# Fitting a minibinder to a DUF4873 protein

The binder covers a patch of beta strands and neighbouring loops on a DUF4873 domain-containing protein from Actinomycetes, a surface that mixes aromatic and charged side chains.

Target sequence: MDRHDEHSAHEEHPEDDGYTGSATLVIGEQEIDVRVTLRGHFQPIDGYYRWYGRIDADPVVSEAVGGRKTKATLRTPGAEAEGELSDPDPWDRYRIMGTSRPPFVVQTTLDHADI

Starting minibinder, 66 residues: SSKERVRKLSRFIIKNAQKIETIVERFLNGESSYWALGYYVENIEKAVADMLKAMEEVVEAERAAQ

All structures and effects on binding described here are computed, and none is measured. Each variant makes one replacement in the best design so far, called the reference, and is compared with it. A replacement is carried forward only when its variant becomes the new reference.

## 1. L9S

Problem: Leu9, in the binder's first helix, rests against target Pro90 and Trp91. What does serine do here?

Solution: The variant ranks far lower, and its placement on the target is uncertain. Small, polar serine probably cannot cover these two rings as leucine does.

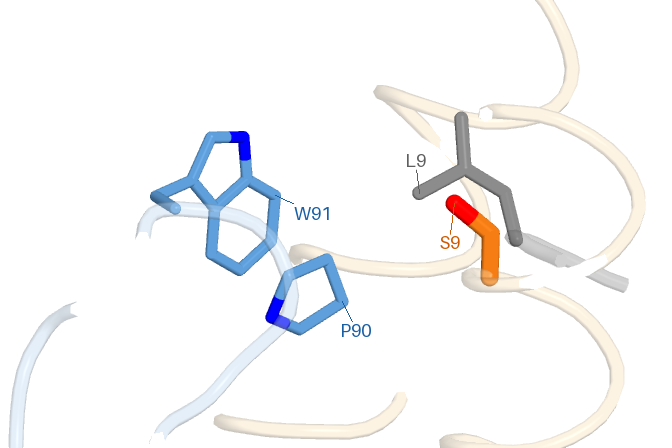
L9S beside target Pro90 and Trp91, with the old side chain gray, the new one orange and target residues blue. Each close-up shows one of several predicted models, with close polar atoms joined by dashes; the text counts only contacts that most of the models share.

## 2. D50I

Problem: Asp50, in the binder's second helix, lies against target Trp91 and hydrogen-bonds to it. How does isoleucine compare?

Solution: It is predicted to diminish binding sharply, and no reliable complex emerges. Isoleucine's side chain cannot form a hydrogen bond, which may account for the loss.

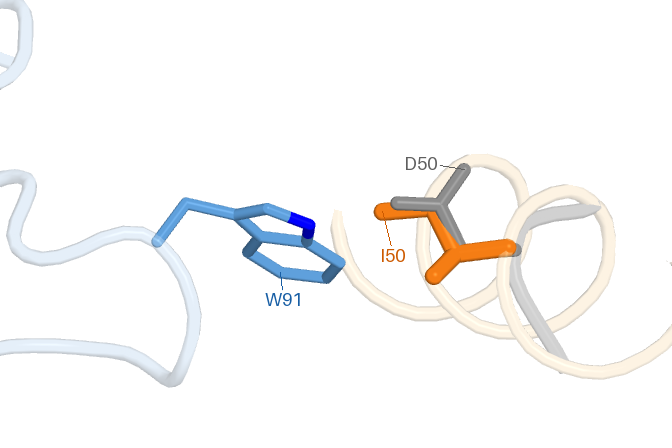
D50I, overlaid on the reference pose, with target Trp91.

## 3. E42W

Problem: Binder Glu42, in the second helix, forms a salt bridge with target Arg54. What follows from putting tryptophan there?

Solution: This variant is expected to be a much weaker binder. Its pose is unresolved, but losing the negative charge opposite the arginine is a likely cause.

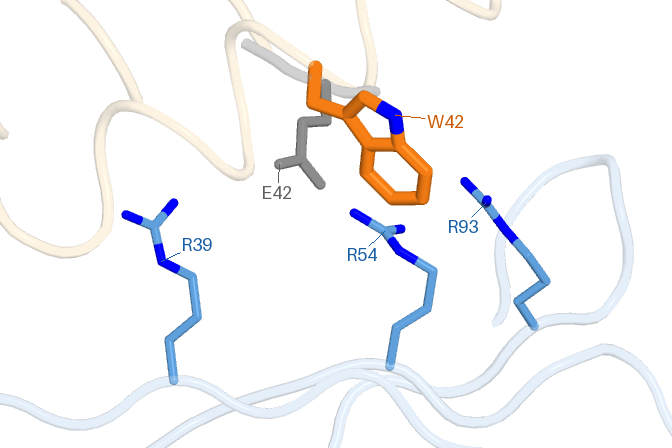
E42W, overlaid on the reference pose, with target Arg39, Arg54 and Arg93.

## 4. Y34R

Problem: Tyr34, in a binder loop, makes no lasting contact with the target. How does arginine fare?

Solution: It underperforms in silico. Arginine finds no steady partner either, and neighbouring binder Trp35 loses its backbone hydrogen bond to target Tyr52. The effect may be indirect, through the shape of the loop.

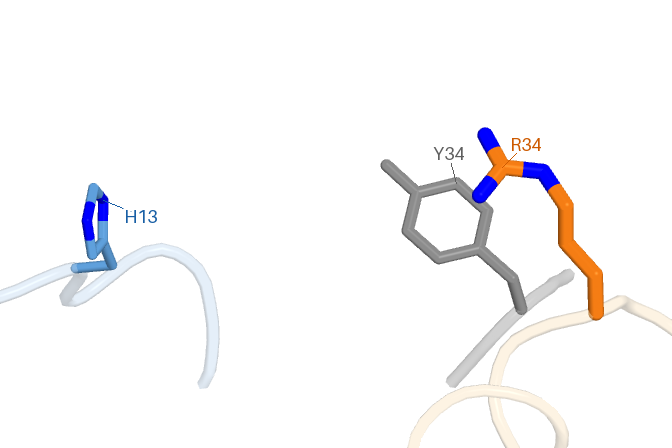
Y34R with target His13.

## 5. F12L

Problem: Phe12, in the binder's first helix, covers target Asp89, Pro90 and Trp91. What happens with leucine?

Solution: The variant ranks lower, with no dependable pose. Leucine is still hydrophobic, so the size or flat face of phenylalanine probably matters against this target loop.

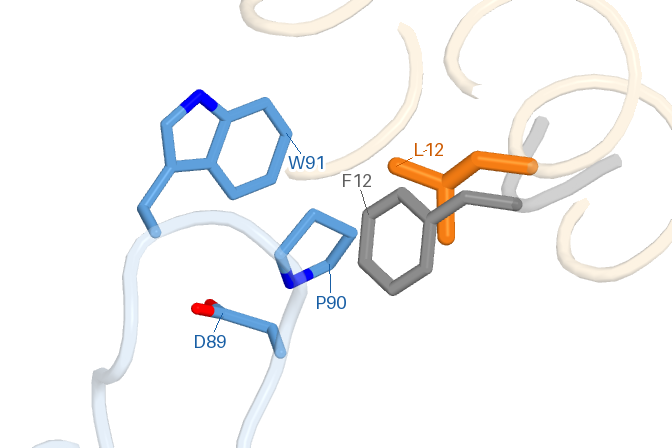
F12L with target Asp89, Pro90 and Trp91.

## 6. K46E

Problem: Binder Lys46, in the second helix, runs alongside target Trp91 and Arg93. What does reversing its charge do?

Solution: The replacement is predicted to be deleterious. Glutamate still touches Trp91 and gains a salt bridge with Arg93. However, binder Ala47 loses contact with Trp91, and the backbone hydrogen bond between binder Trp35 and target Tyr52 disappears. These losses seem to outweigh the new charge pair.

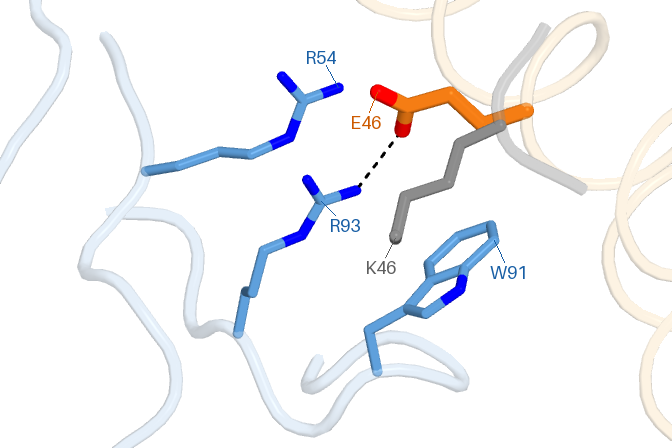
K46E with target Arg54, Trp91 and Arg93.

## 7. F12E

Problem: How does glutamate do in place of binder Phe12, over target Asp89, Pro90 and Trp91?

Solution: It underperforms badly in silico, and the binder cannot be placed with confidence. A negative charge probably suits neither the two rings nor the acidic Asp89.

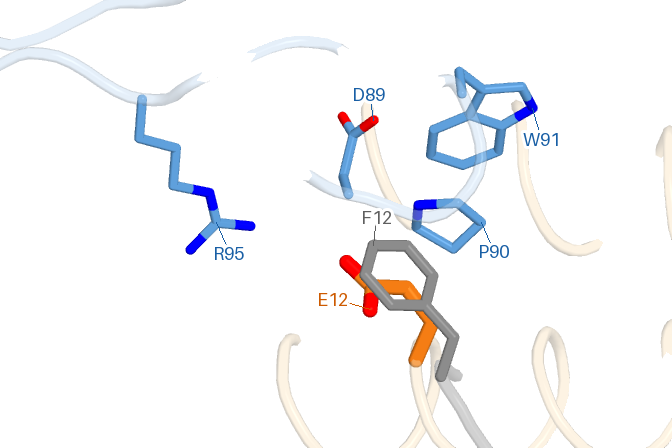
F12E with target Asp89, Pro90, Trp91 and Arg95.

## 8. K8I

Problem: Lys8, in the binder's first helix, leans on target Pro90. What is the effect of isoleucine?

Solution: K8I is predicted to boost binding, and this variant becomes the reference. Isoleucine keeps the Pro90 contact, while binder Arg5 now also nestles against Pro90 and binder Ser33 against target Gln43. A branched, nonpolar side chain likely matches the proline ring better than flexible, charged lysine.

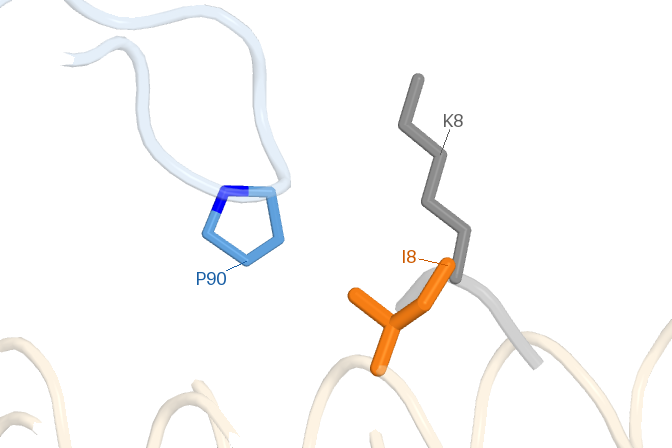
K8I with target Pro90.

## 9. Y40V

Problem: Binder Tyr40, in the second helix, hydrogen-bonds to target Arg95. Where does the valine variant rank?

Solution: It ranks far lower and yields no trustworthy pose. Valine lacks the reach and the hydroxyl for that bond, and it is a modest helix former. Either could contribute.

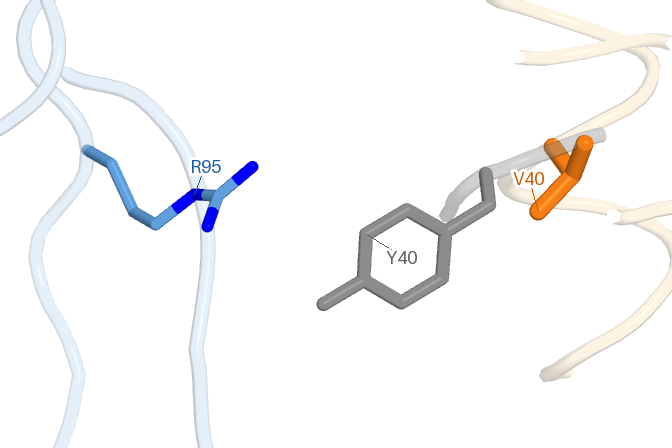
Y40V with target Arg95.

## 10. F12T

Problem: Binder Phe12 still spans target Asp89, Pro90 and Trp91. What does threonine change?

Solution: The variant is expected to be a weaker binder. Threonine reaches only Pro90, and binder Arg5 loses both its packing and its hydrogen bond there. Binder Asn43 gains a hydrogen bond to target Arg93, apparently too little to offset the reduced coverage of the loop.

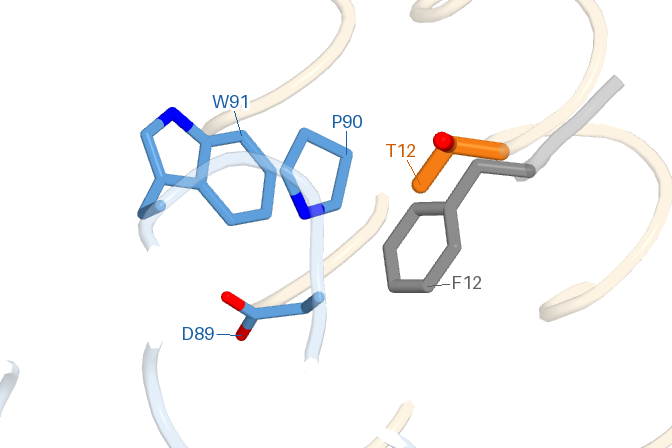
F12T with target Asp89, Pro90 and Trp91.

## 11. R5W

Problem: Arg5, in the binder's first helix, touches target Pro90 and hydrogen-bonds to its backbone. How does tryptophan compare?

Solution: The variant outperforms the reference in silico and takes its place. Tryptophan gives up the hydrogen bond but lies against both Pro90 and target Trp91, and binder Trp35 picks up contact with target Trp51. Broader ring packing probably repays the lost bond.

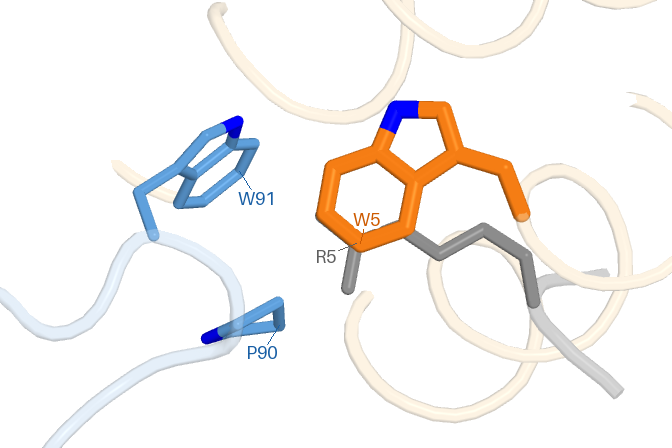
R5W with target Pro90 and Trp91.

## 12. A47Q

Problem: Binder Ala47, in the second helix, sits against target Trp91. What happens with glutamine?

Solution: It is predicted to be strongly deleterious, leaving the binding geometry in doubt. There may be no room for a longer, polar side chain so close to the tryptophan.

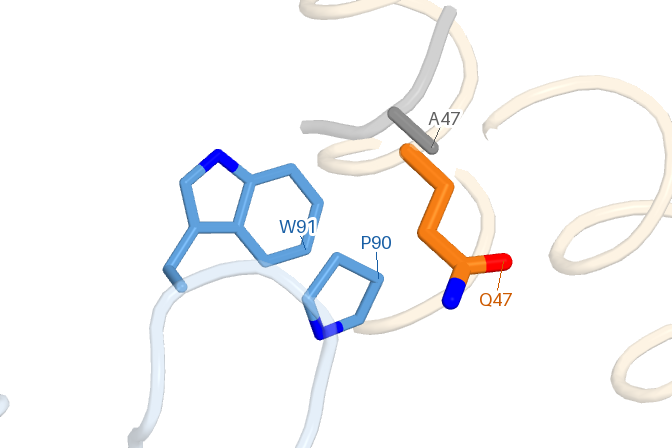
A47Q, overlaid on the reference pose, with target Pro90 and Trp91.

## 13. E42D

Problem: In the current reference, binder Glu42 forms salt bridges with target Arg39 and Arg54. How does aspartate fare?

Solution: The variant ranks far lower, and no convincing pose appears. Aspartate keeps the charge but is one carbon shorter. Together with E42W, this suggests that the position needs both charge and reach.

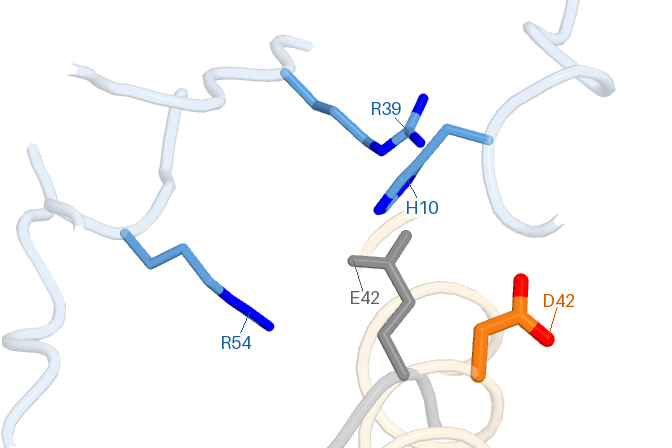
E42D, overlaid on the reference pose, with target His10, Arg39 and Arg54.

## 14. K46G

Problem: Binder Lys46 flanks target Trp91 and Arg93. What does glycine do in its place?

Solution: It is predicted to diminish binding greatly. Glycine only grazes Trp91, binder Glu42 loses its salt bridge with target Arg54, and binder Trp35 parts from target Trp51. Lost packing and a more flexible helix are both plausible causes.

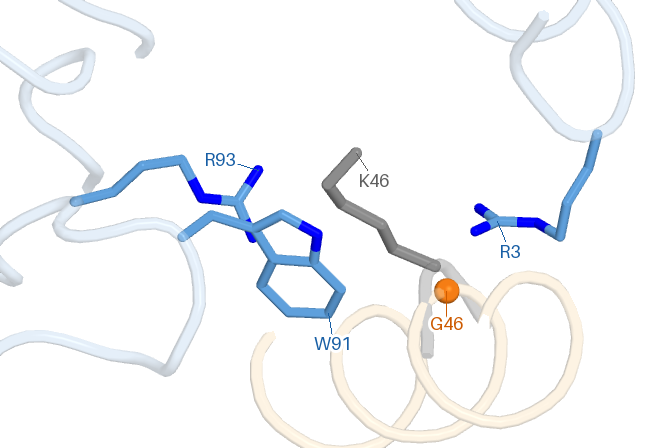
K46G with target Arg3, Trp91 and Arg93.

## 15. N43W

Problem: Asn43, in the binder's second helix, hydrogen-bonds to target Arg54 and Arg93. What is the effect of tryptophan?

Solution: The variant underperforms by a wide margin in silico, with no settled position on the target. The bulky ring probably crowds the arginines while removing the bonds to them.

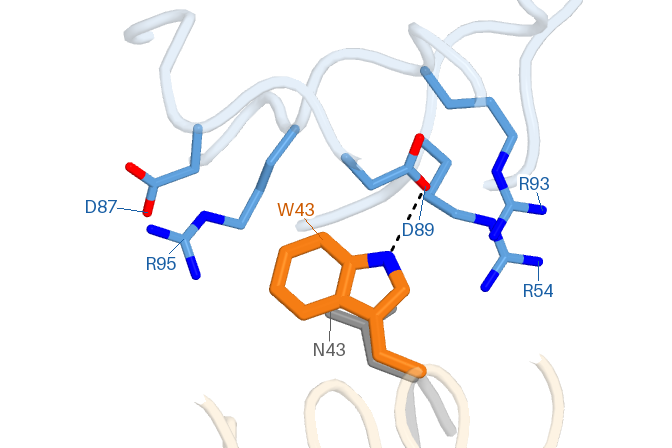
N43W with target Arg54, Asp87, Asp89, Arg93 and Arg95.

## 16. A36L

Problem: Ala36, at the start of the binder's second helix, lightly brushes target Tyr52. What does leucine change?

Solution: This variant is expected to be a stronger binder and becomes the reference. Leucine settles against target Tyr52 and Met97, although binder Trp35 loses contact with target Trp51. The longer side chain likely fills hydrophobic space that alanine leaves open.

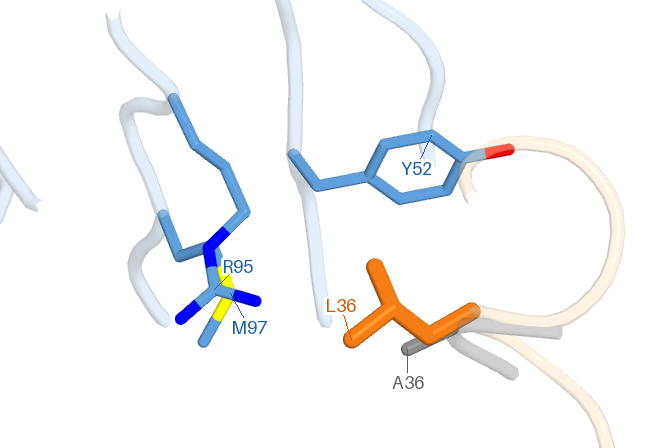
A36L with target Tyr52, Arg95 and Met97.

## 17. S33K

Problem: Ser33, in the binder's loop, now touches target Gln43 and hydrogen-bonds to target Asp46. Where does the lysine variant rank?

Solution: It ranks lower. Lysine scarcely meets Gln43 and forms no salt bridge with Asp46, despite their opposite charges. Serine's short side chain seems better placed to bond here.

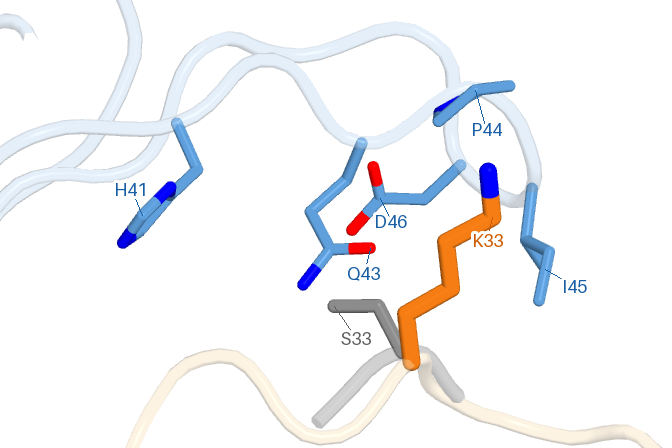
S33K with target His41, Gln43, Pro44, Ile45 and Asp46.

## 18. L36Y

Problem: Binder Leu36 lies against target Tyr52 and Met97. How does tyrosine compare?

Solution: The replacement is predicted to be deleterious. Tyrosine keeps both contacts, but binder Ser33 loses target Gln43 and Asp46, and binder Trp35 no longer touches Met97. The larger ring may push the adjoining binder loop out of place.

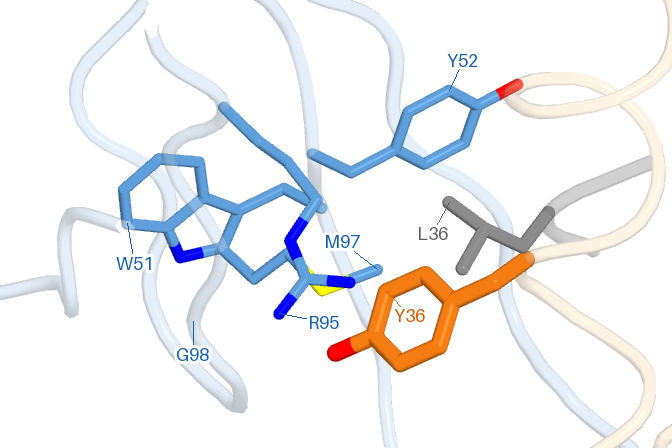
L36Y with target Trp51, Tyr52, Arg95, Met97 and Gly98.

## What the predictions favor

The best design carries R5W, K8I and A36L. It ranks far higher than the start, and its interface is predicted with confidence.

Final sequence: SSKEWVRILSRFIIKNAQKIETIVERFLNGESSYWLLGYYVENIEKAVADMLKAMEEVVEAERAAQ

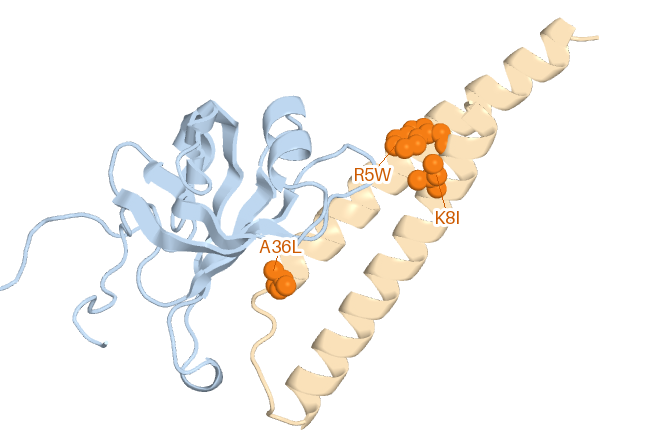
The final complex, with the target pale blue, the binder pale orange and the side chains from R5W, K8I and A36L as orange spheres.

The predictions favor a binder that surrounds target Pro90 and Trp91. Its first helix supplies nonpolar side chains in Trp5, Ile8, Leu9 and Phe12. Its second helix meets Trp91 with long Lys46, small Ala47 and hydrogen-bonding Asp50.

Along the strands, the target's arginines favor polar partners of suitable length: binder Glu42 and Asn43 for target Arg54, and binder Tyr40 for target Arg95. Against target Tyr52 and Met97, a medium-sized hydrophobic residue, binder Leu36, ranks above both alanine and tyrosine. Binder Trp35 and Tyr39 also cover the strands, though no variant tests them.

The predictions disfavor shrinking binder positions 9, 12 and 40, enlarging positions 43 and 47, shortening Glu42, making Asp50 nonpolar, and putting long, positively charged residues at loop positions 33 and 34. A new salt bridge is not enough by itself: as K46E suggests, the neighbouring contacts matter too.